The target is shikimate kinase from Bacillota.

Target sequence: MDMNNEQNIVIIGMPGSGKTTFGRRLAQCLDREFVDVDGYIEEMEGRTIAELFAVSEDCFRQAEIRASEKLAARKGIVVATGGGVVKRSENIDLLKQSGILIFLDRSPDDIVTDVDVSKRPLLAAGPQKVYELYRERIALYHHAGDYRIINKGAVEDVLQALTLLAQKILQR

Starting minibinder sequence: MKKFKNEYDFIYQLHKKIFPSDIDKKLSKKTIISKVKDYVEEFRGEPEFVKEAEEILEIIKKLE

The predicted pose of the binder on its target:
């Protein structure tokens, strides 16, 4: 077996891009362990993400870097990252040591139509904040990502494209 | 203003908005909850969204 069986697949992208859904399903297709970074941070820190943010955003971002260090030492996993992982180049440098980064690109139009914030205050910052995050981060996702998959259309078609790409990366 | 019959009805309606390509599929309650959970968890790492994401995840815990 070549080095690709040890290489991690790391999914980056906007919140609401489907990183966790597609990451979990990709891991199942590849018979690999799936790790969601935000859940991993909570286990590692013994604190919720909300508790970390209550201290400061930097407190959370430092925990994110510590998680990236630990995950970079892992082999053969599929990782779904938080949307802000690209804000600190340390995360990207660490994750690329052992992994290939796939940018799961979902348009903010599609993300905001998934949630009707007027009926329940999910995303209380409103759909405008999703567009603001996209504008702030799109260049970061493009620079960090080794590959890009557009999440548009049927879930099964997107999953197939993602799986085929991952198999090519891993020579499967 | 829409009212939801119960907490699962809220999650079901949210699923329809998040995954419109699933509308014609016969997905189990467990699958619907899992997909909504995965989507909402993506917002936990954002300071502007973490509070609402945690509220929805708390509802999901009650349904699991």
């Amino acid at each position: 077996m070549d080095m690709n069986n040890e290489q991690n697949i790391v999914i980056i992208g906007m919140p609401g891009s489907g990183k966790t859904t597609f990451g979990r399903r990709l891991a199942q297709c590849l018979d690999r362990e799936f790790v969601d970074v935000d859940g991993y941070i909570e286990e590692m820190e013994g604190r919720t993400i909300a508790e970390l943010f209550a201290v400061s955003e930097d407190c959370f971002r430092q925990a994110e870097i510590r998680a990236s260090e630990k995950l970079a030492a892992r082999k053969g996993i599929v990782v779904a990252t938080g949307g802000g992982v690209v804000k600190r180049s340390e995360n990207i440098d660490l994750l690329k040591q052992s992994g290939i980064l796939i940018f799961l690109d979902r348009s903010p139009d599609d993300i905001v139509t998934d949630v009707d914030v007027s009926k329940r205050p999910l995303l209380a910052a409103g759909p405008q904040k999703v567009y603001e995050l996209y504008r702030e981060r799109i260049a970061l996702y493009h620079h960090a990502g080794d590959y890009r998959i557009i999440n548009k259309g049927a879930v099964e078609d997107v999953l197939q494209a993602l799986t085929l790409l991952a198999q090519k990366i891993l020579q499967r | 203003m829409k009212k939801f019959k119960n907490e699962y009805d809220f999650i079901y309606q949210l699923h329809k908005k998040i995954f419109p390509s699933d509308i014609d599929k016969k997905l189990s309650k467990k699958t619907i909850i899992s997909k909504v959970k995965d989507y909402v968890e993506e917002f936990r790492g954002e300071p502007e969204f973490v509070k609402e994401a945690e509220e929805i995840l708390e509802i999901i815990k009650k349904l699991e």

Every structure and every effect on binding described here is predicted by computation, not measured.

## Trial 1: Asp38 and Phe43

What do D38L and F43Q do in the binder's second helix? Its Asp38 lies against target Thr20 and Thr21 and forms a salt bridge with Arg24, while its Phe43 covers target Pro15, Gly16 and Leu123.

Predicted affinity is lower, so the starting design remains the reference, the best so far on which each trial builds. The variant cannot be placed reliably on the target. Losing a charge pair, an aromatic ring on a nonpolar patch, or both could be responsible.

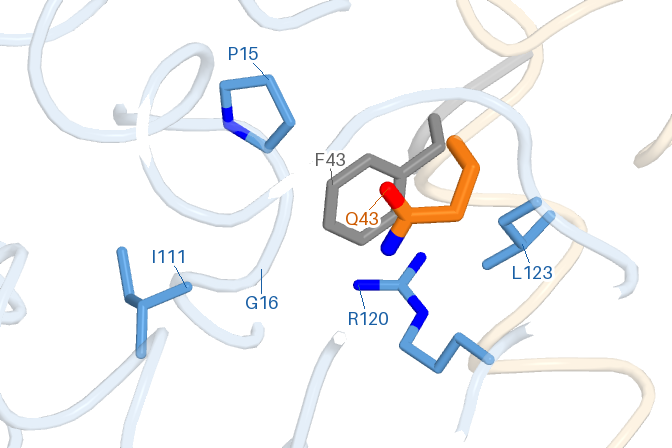
F43Q is shown with the old side chain gray, the new one orange, and target residues including Pro15, Gly16 and Leu123 blue. Each close-up shows one of several predicted models, with close polar atoms joined by dashes; some don't hold up in repeat predictions, and the text doesn't count them.

## Trial 2: Phe4 and Ile18

How does the binder respond to F4Y and I18T? Its Phe4 has no steady partner, while its Ile18 touches target Asp114 and hydrogen-bonds through its backbone to target Arg106.

Predicted binding is improved, and both mutations enter the reference. Binder Tyr4 meets target Ser118 and binder Thr18 meets target Thr113, although binder Phe43 loses target Leu123. A better fit along the target loop holding Thr113 and Ser118 may explain the gain, but neither mutation is tested alone.

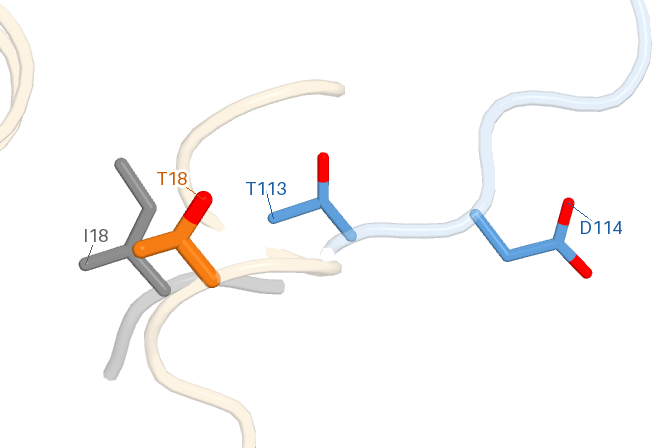
I18T appears beside target Thr113 and Asp114.

## Trial 3: Met1, Phe10, Arg44 and Phe49

What follows from M1Q, F10Y, R44H and F49V? Binder Met1 makes no lasting contact, and binder Phe10 rests on target Arg120. The binder's Arg44 pairs with target Glu42 and touches Ile49, while its Phe49 lies on target Ala125 and Lys129.

This variant is expected to be a much weaker binder and is discarded. No dependable bound position emerges. Shrinking binder Phe49 may remove useful nonpolar packing, though the other mutations could contribute.

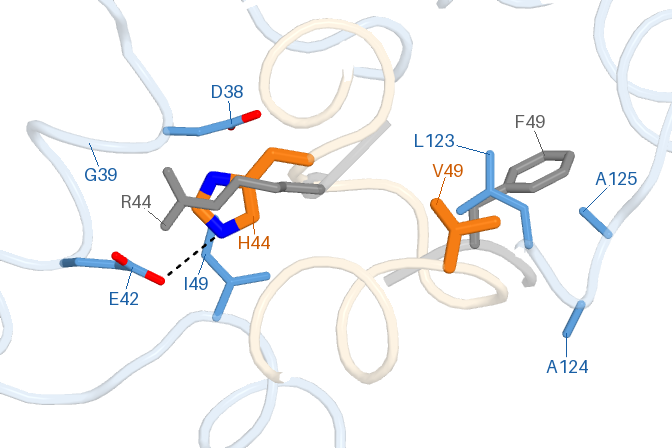
F49V and R44H are drawn with target residues including Glu42, Ile49 and Ala125.

## Trial 4: Ser21, Asp22, Lys35 and Arg44

What about S21F, D22E, K35Y and R44L? Of these binder positions, only Arg44 steadily engages the target, at its Glu42 and Ile49.

The combination comes out ahead in the prediction and becomes the reference. Binder Phe21 settles on target Gly153 and Ala154, and binder Glu22 hydrogen-bonds to the backbone of target Val155. Binder Tyr35 lies against target Thr21 and Val155 and hydrogen-bonds to Arg25. Binder Leu44 only grazes the target, so the new patch plausibly outweighs the lost salt bridge.

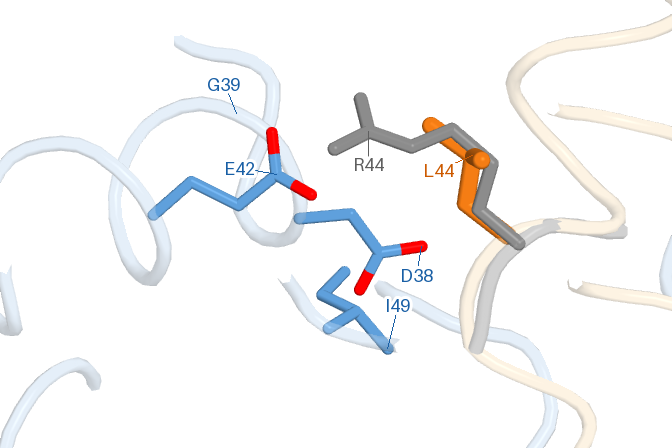
R44L is shown near target Asp38, Glu42 and Ile49.

## Trial 5: Tyr39 and Glu46

How do Y39L and E46K fare? Binder Tyr39 touches target Gly16 and Leu122 and hydrogen-bonds to the Ile111 backbone. Binder Glu46 touches target Pro15 and pairs with Arg137.

Predicted binding is sharply reduced, and the reference stands. The variant's placement is uncertain, but chemistry suggests two causes: leucine has no hydroxyl for the hydrogen bond, and lysine brings a positive charge toward an arginine.

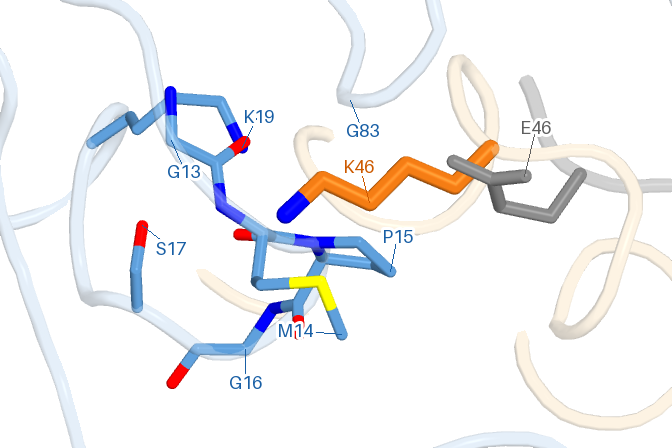
E46K is laid onto the reference pose near target Pro15, Lys19 and Gly83.

## Trial 6: Leu14 and Phe21

What is the effect of L14M and F21L? Binder Leu14 just brushes target Thr113, while binder Phe21 covers target Gly153 and Ala154.

Predicted binding is essentially unchanged, and neither mutation is kept. Binder Met14 grazes target Leu122, and binder Leu21 covers the same residues as the ring did. That patch seems to accept a nonpolar side chain whether or not it is aromatic.

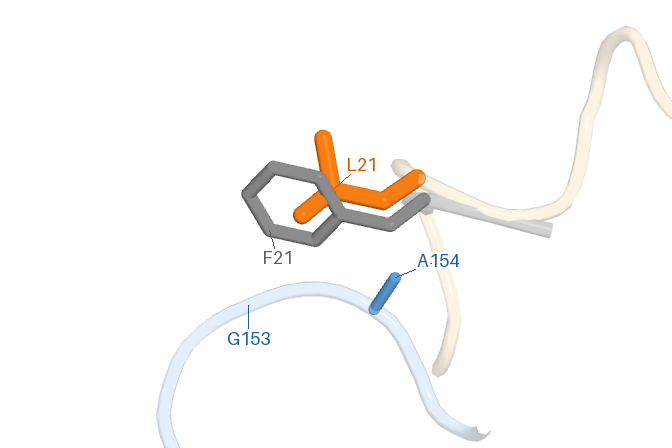
F21L appears with target Gly153 and Ala154.

## Trial 7: Leu14 and Phe43

Where do L14I and F43Y lead? Binder Leu14 lightly touches target Thr113, and binder Phe43 sits against target Pro15, Gly16, Leu122 and Leu123.

The variant comes out about level in the prediction, so the reference stays. Binder Ile14 has no steady contact, while binder Tyr43 keeps target Pro15 and Gly16 and reaches Val115. Elsewhere, hydrogen bonds to target Arg106 and Ile111 disappear as new packing appears. Keeping a six-membered ring probably preserves the main role of position 43.

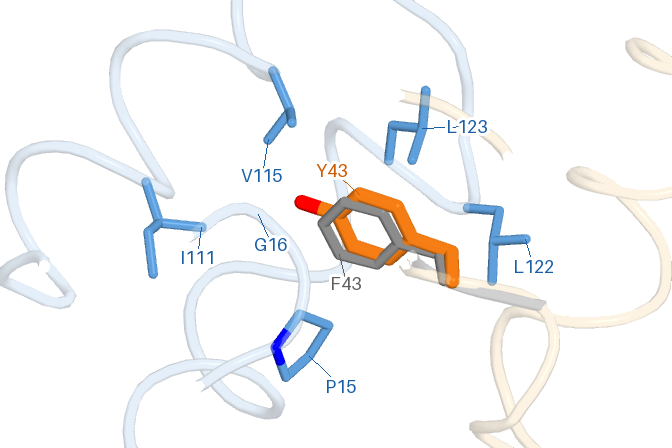
F43Y is drawn among target residues including Pro15, Gly16 and Val115.

## Trial 8: Lys3, Lys17, Tyr35 and Phe43

What happens with K3N, K17G, Y35F and F43K? The binder's Lys3 grazes target Asp116, and its Lys17 lies on target Thr113 and Val115. Its Tyr35 engages target Thr21, Arg25 and Val155, and its Phe43 covers the patch around target Pro15.

Predicted affinity is far lower, and all four are dropped. No reliable complex emerges to show why. Lysine may suit the nonpolar patch poorly, glycine may loosen the first helix, and phenylalanine lacks the hydroxyl of tyrosine.

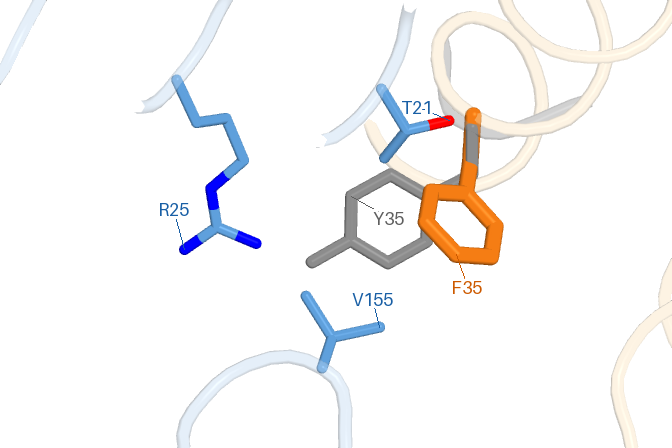
Y35F is overlaid on the reference pose beside target Thr21, Arg25 and Val155.

## Trial 9: Leu14, Phe21, Pro47 and Glu54

How do L14Y, F21L, P47S and E54D act together? Binder Leu14 skims target Thr113, and binder Phe21 covers target Gly153 and Ala154. The binder's Pro47 rests on target Phe53, and its Glu54 sits near the similarly charged target Glu42.

The set is predicted to weaken binding greatly and is not carried forward. Its contacts cannot be assigned with confidence. Since F21L is tolerated in trial 6, suspicion falls on the others, perhaps the bulky tyrosine or the loss of a rigid proline against an aromatic ring.

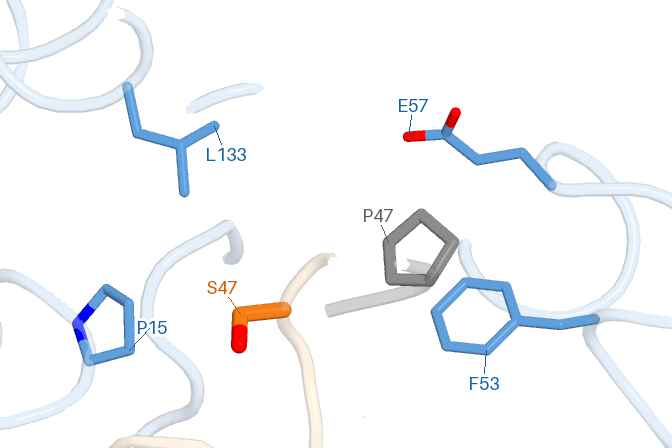
P47S is placed on the reference pose near target Phe53, Glu57 and Leu133.

## Trial 10: Lys25, Tyr39, Glu42 and Phe43

What comes of K25E, Y39L, E42Q and F43H? Binder Lys25 grazes target Ala154 and Glu156, while binder Tyr39 and Phe43 both touch target Gly16 and Leu122. Binder Glu42 hydrogen-bonds to the target backbone from Gly16 through Thr20 and pairs with Lys19.

The variant falls far behind in the prediction, leaving the reference in place. It finds no trustworthy pose. This target segment is the kinase's phosphate-binding loop, whose backbone amides cradle negative charge. Neutral glutamine probably suits it poorly, although the other mutations may share the blame.

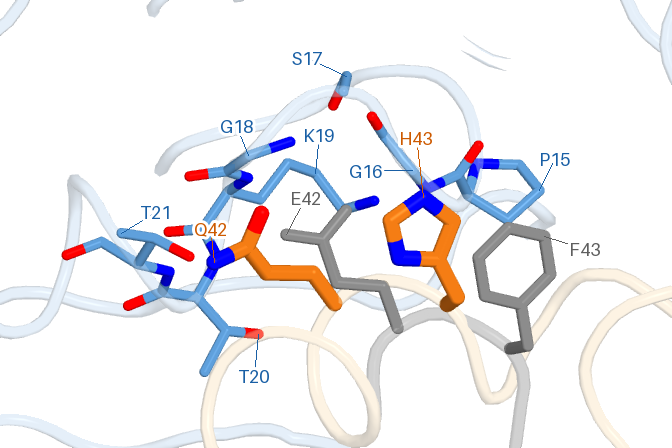
E42Q and F43H are laid onto the reference pose along target Pro15 through Thr21.

## Trial 11: His15 and Phe19

What do H15F and F19Y bring? Binder His15 has no steady target contact, and binder Phe19 leans on target Val155.

Predicted affinity is higher, and this variant becomes the reference. Binder Tyr19 keeps that contact and adds a hydrogen bond to target Thr21, while binder Phe15 stays out of the interface. Elsewhere, binder Tyr4 gains target Val115 and Asp116, and binder Phe10 leaves target Arg120. The added hydroxyl is a plausible cause, but an indirect effect of H15F cannot be excluded.

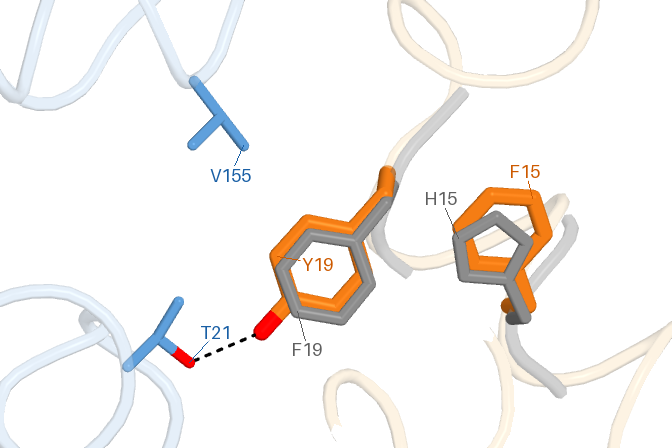
F19Y and H15F are shown with target Thr21 and Val155.

## Trial 12: Glu46 and Glu48

How do E46R and E48S affect the design? Binder Glu46 touches target Pro15 and forms a salt bridge with Arg137, and binder Glu48 forms another with target Lys129.

The expected result is a far weaker binder, so both glutamates stay. The bound arrangement is unresolved. As in trial 5, position 46 turns positive, which suggests that this basic region prefers acidic partners, though neither trial isolates the reversal.

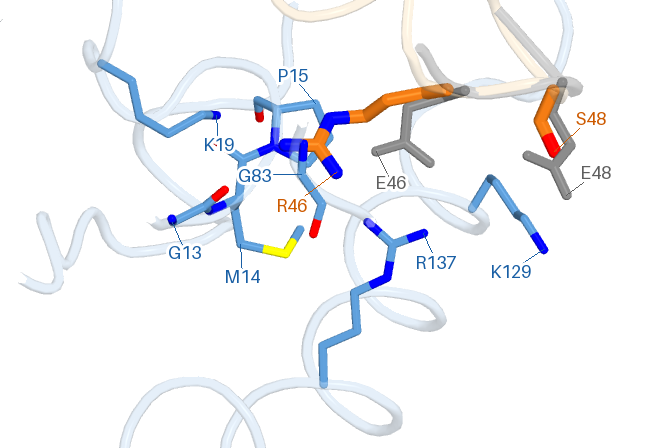
E46R and E48S are overlaid on the reference pose with target residues including Pro15, Lys129 and Arg137.

## Trial 13: Ser34 and Glu41

What if the binder carries S34Q and E41N? Its Ser34 brushes target Arg25, and its Glu41 skims target Thr20, Arg24 and Asp38.

Predicted affinity stays about the same, and the reference is retained. Binder Gln34 grazes target Arg24, and binder Asn41 grazes target Asp38. The binder's Val40 gains target Leu122, while its Tyr4 loses target Asp116. Both mutated positions seem too peripheral to matter much.

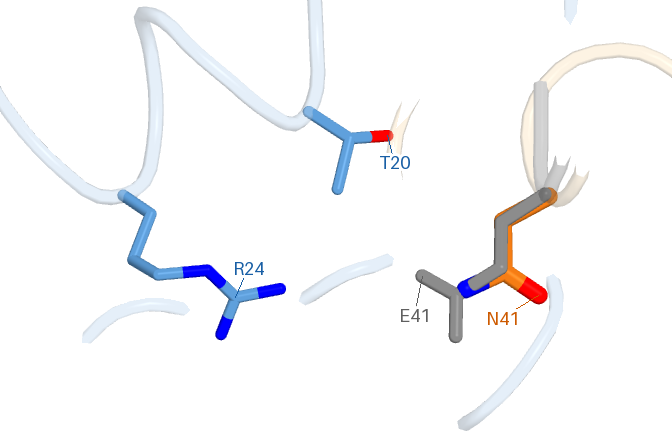
E41N appears near target Thr20 and Arg24.

## Trial 14: Lys3 and Leu14

How does a variant with K3R and L14V compare? Binder Lys3 lightly meets target Ser118, and binder Leu14 now rests on target Thr113 and Val115.

Predicted binding is effectively unchanged, so neither mutation is adopted. Binder Arg3 keeps the same faint contact, binder Val14 touches target Val115 and Leu122, and binder Ile59 gains target Arg120. Taken with trials 6 and 7, this suggests that position 14 accepts various aliphatic side chains.

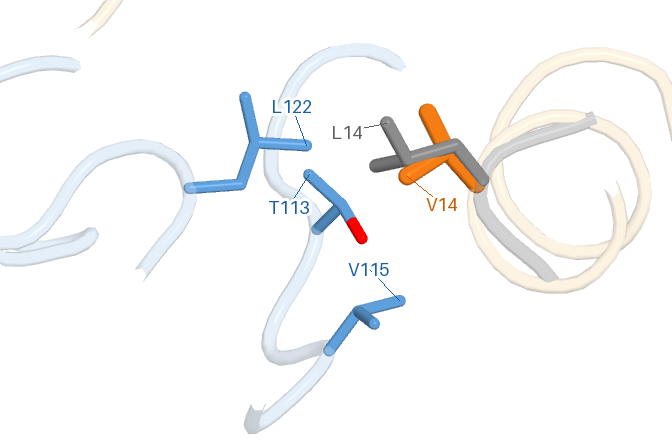
L14V is drawn with target Thr113, Val115 and Leu122.

## Trial 15: Glu22 and Glu42

What results from E22Q and E42N? Binder Glu22 hydrogen-bonds to the backbone of target Val155, and binder Glu42 sits in the phosphate-binding loop, paired with target Lys19.

Predicted binding is greatly reduced, and the reference holds. Binder Gln22 still touches target Val155 but loses the hydrogen bond. Binder Asn42 hydrogen-bonds to target Gly16, Gly18 and Thr20, but loses the salt bridge and part of the backbone network. A short, neutral side chain is probably a poor substitute for phosphate, though E22Q may add to the loss.

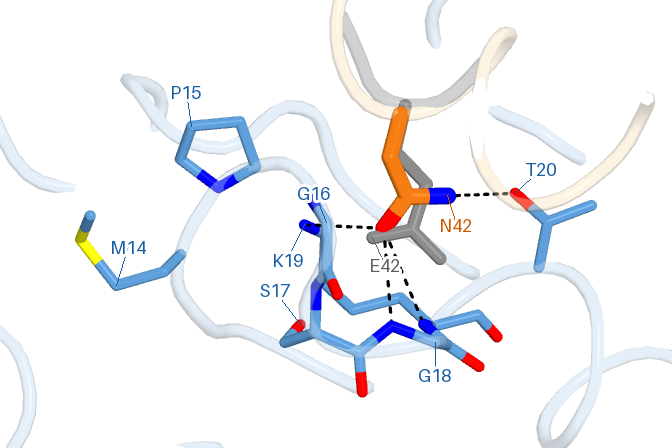
E42N is shown beside target Met14 through Thr20.

## Trial 16: Lys17 and Glu52

What do K17G and E52W do? Binder Lys17 pairs with target Asp114 and touches Val115. Binder Glu52 lies along target Pro121 through Ala124, hydrogen-bonding to the backbone of Leu123 and Ala124.

The pair is predicted to weaken binding substantially and is set aside. The binder shifts: its Gly17 has no steady contact, its Trp52 meets target Lys119 and Leu122 without those hydrogen bonds, and its Tyr4 loses target Val115 and Asp116. The new packing apparently cannot replace the polar anchors, though either mutation could dominate.

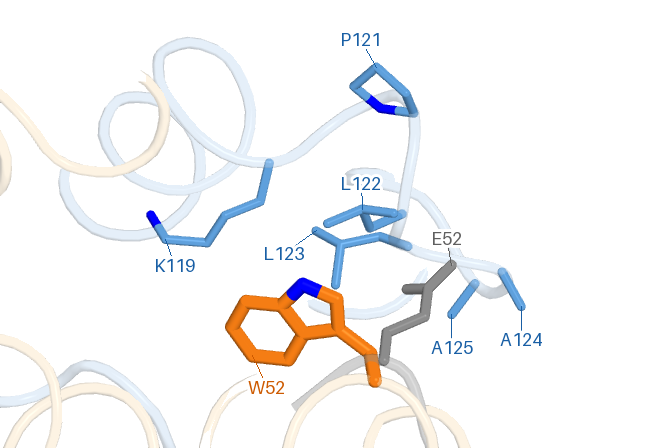
E52W appears with target Lys119 and Pro121 through Ala125.

## The resulting design

Which design is best overall? It is the reference from trial 11, which carries F4Y, H15F, I18T, F19Y, S21F, D22E, K35Y and R44L. Its predicted affinity is far higher than that of the starting design, and its interface is modelled with confidence.

Final sequence: MKKYKNEYDFIYQLFKKTYPFEIDKKLSKKTIISYVKDYVEEFLGEPEFVKEAEEILEIIKKLE

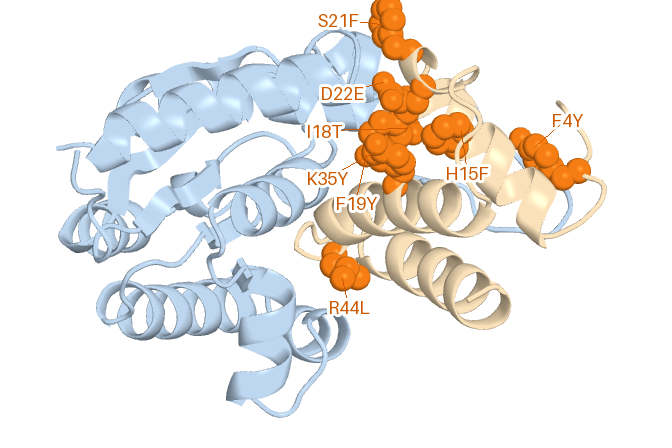
The whole final complex shows the target in pale blue and the binder in pale orange, with side chains that differ from the start as orange spheres.

What does this target want from a binder? The predictions favor a glutamate at binder position 42 in the phosphate-binding loop, flanked by Tyr39 and by phenylalanine or tyrosine at 43. They also favor keeping the binder's Asp38, Glu46 and Glu48 opposite basic residues, its Lys17 opposite target Asp114, and its Glu52 against the target backbone. Binder Pro47, Phe49 and Val50 supply nonpolar packing.

Predicted gains accompany a wider rim around this core: binder tyrosines at 4, 19 and 35, threonine at 18, a nonpolar side chain at 21 and glutamate at 22. Binder positions 3, 14, 34 and 41 tolerate modest changes. Because the mutations come in groups, individual preferences remain inferences, but the predictions argue against neutralizing binder position 42, making 46 positive, or placing leucine at 39, glycine at 17, tryptophan at 52 or a strongly polar side chain at 43.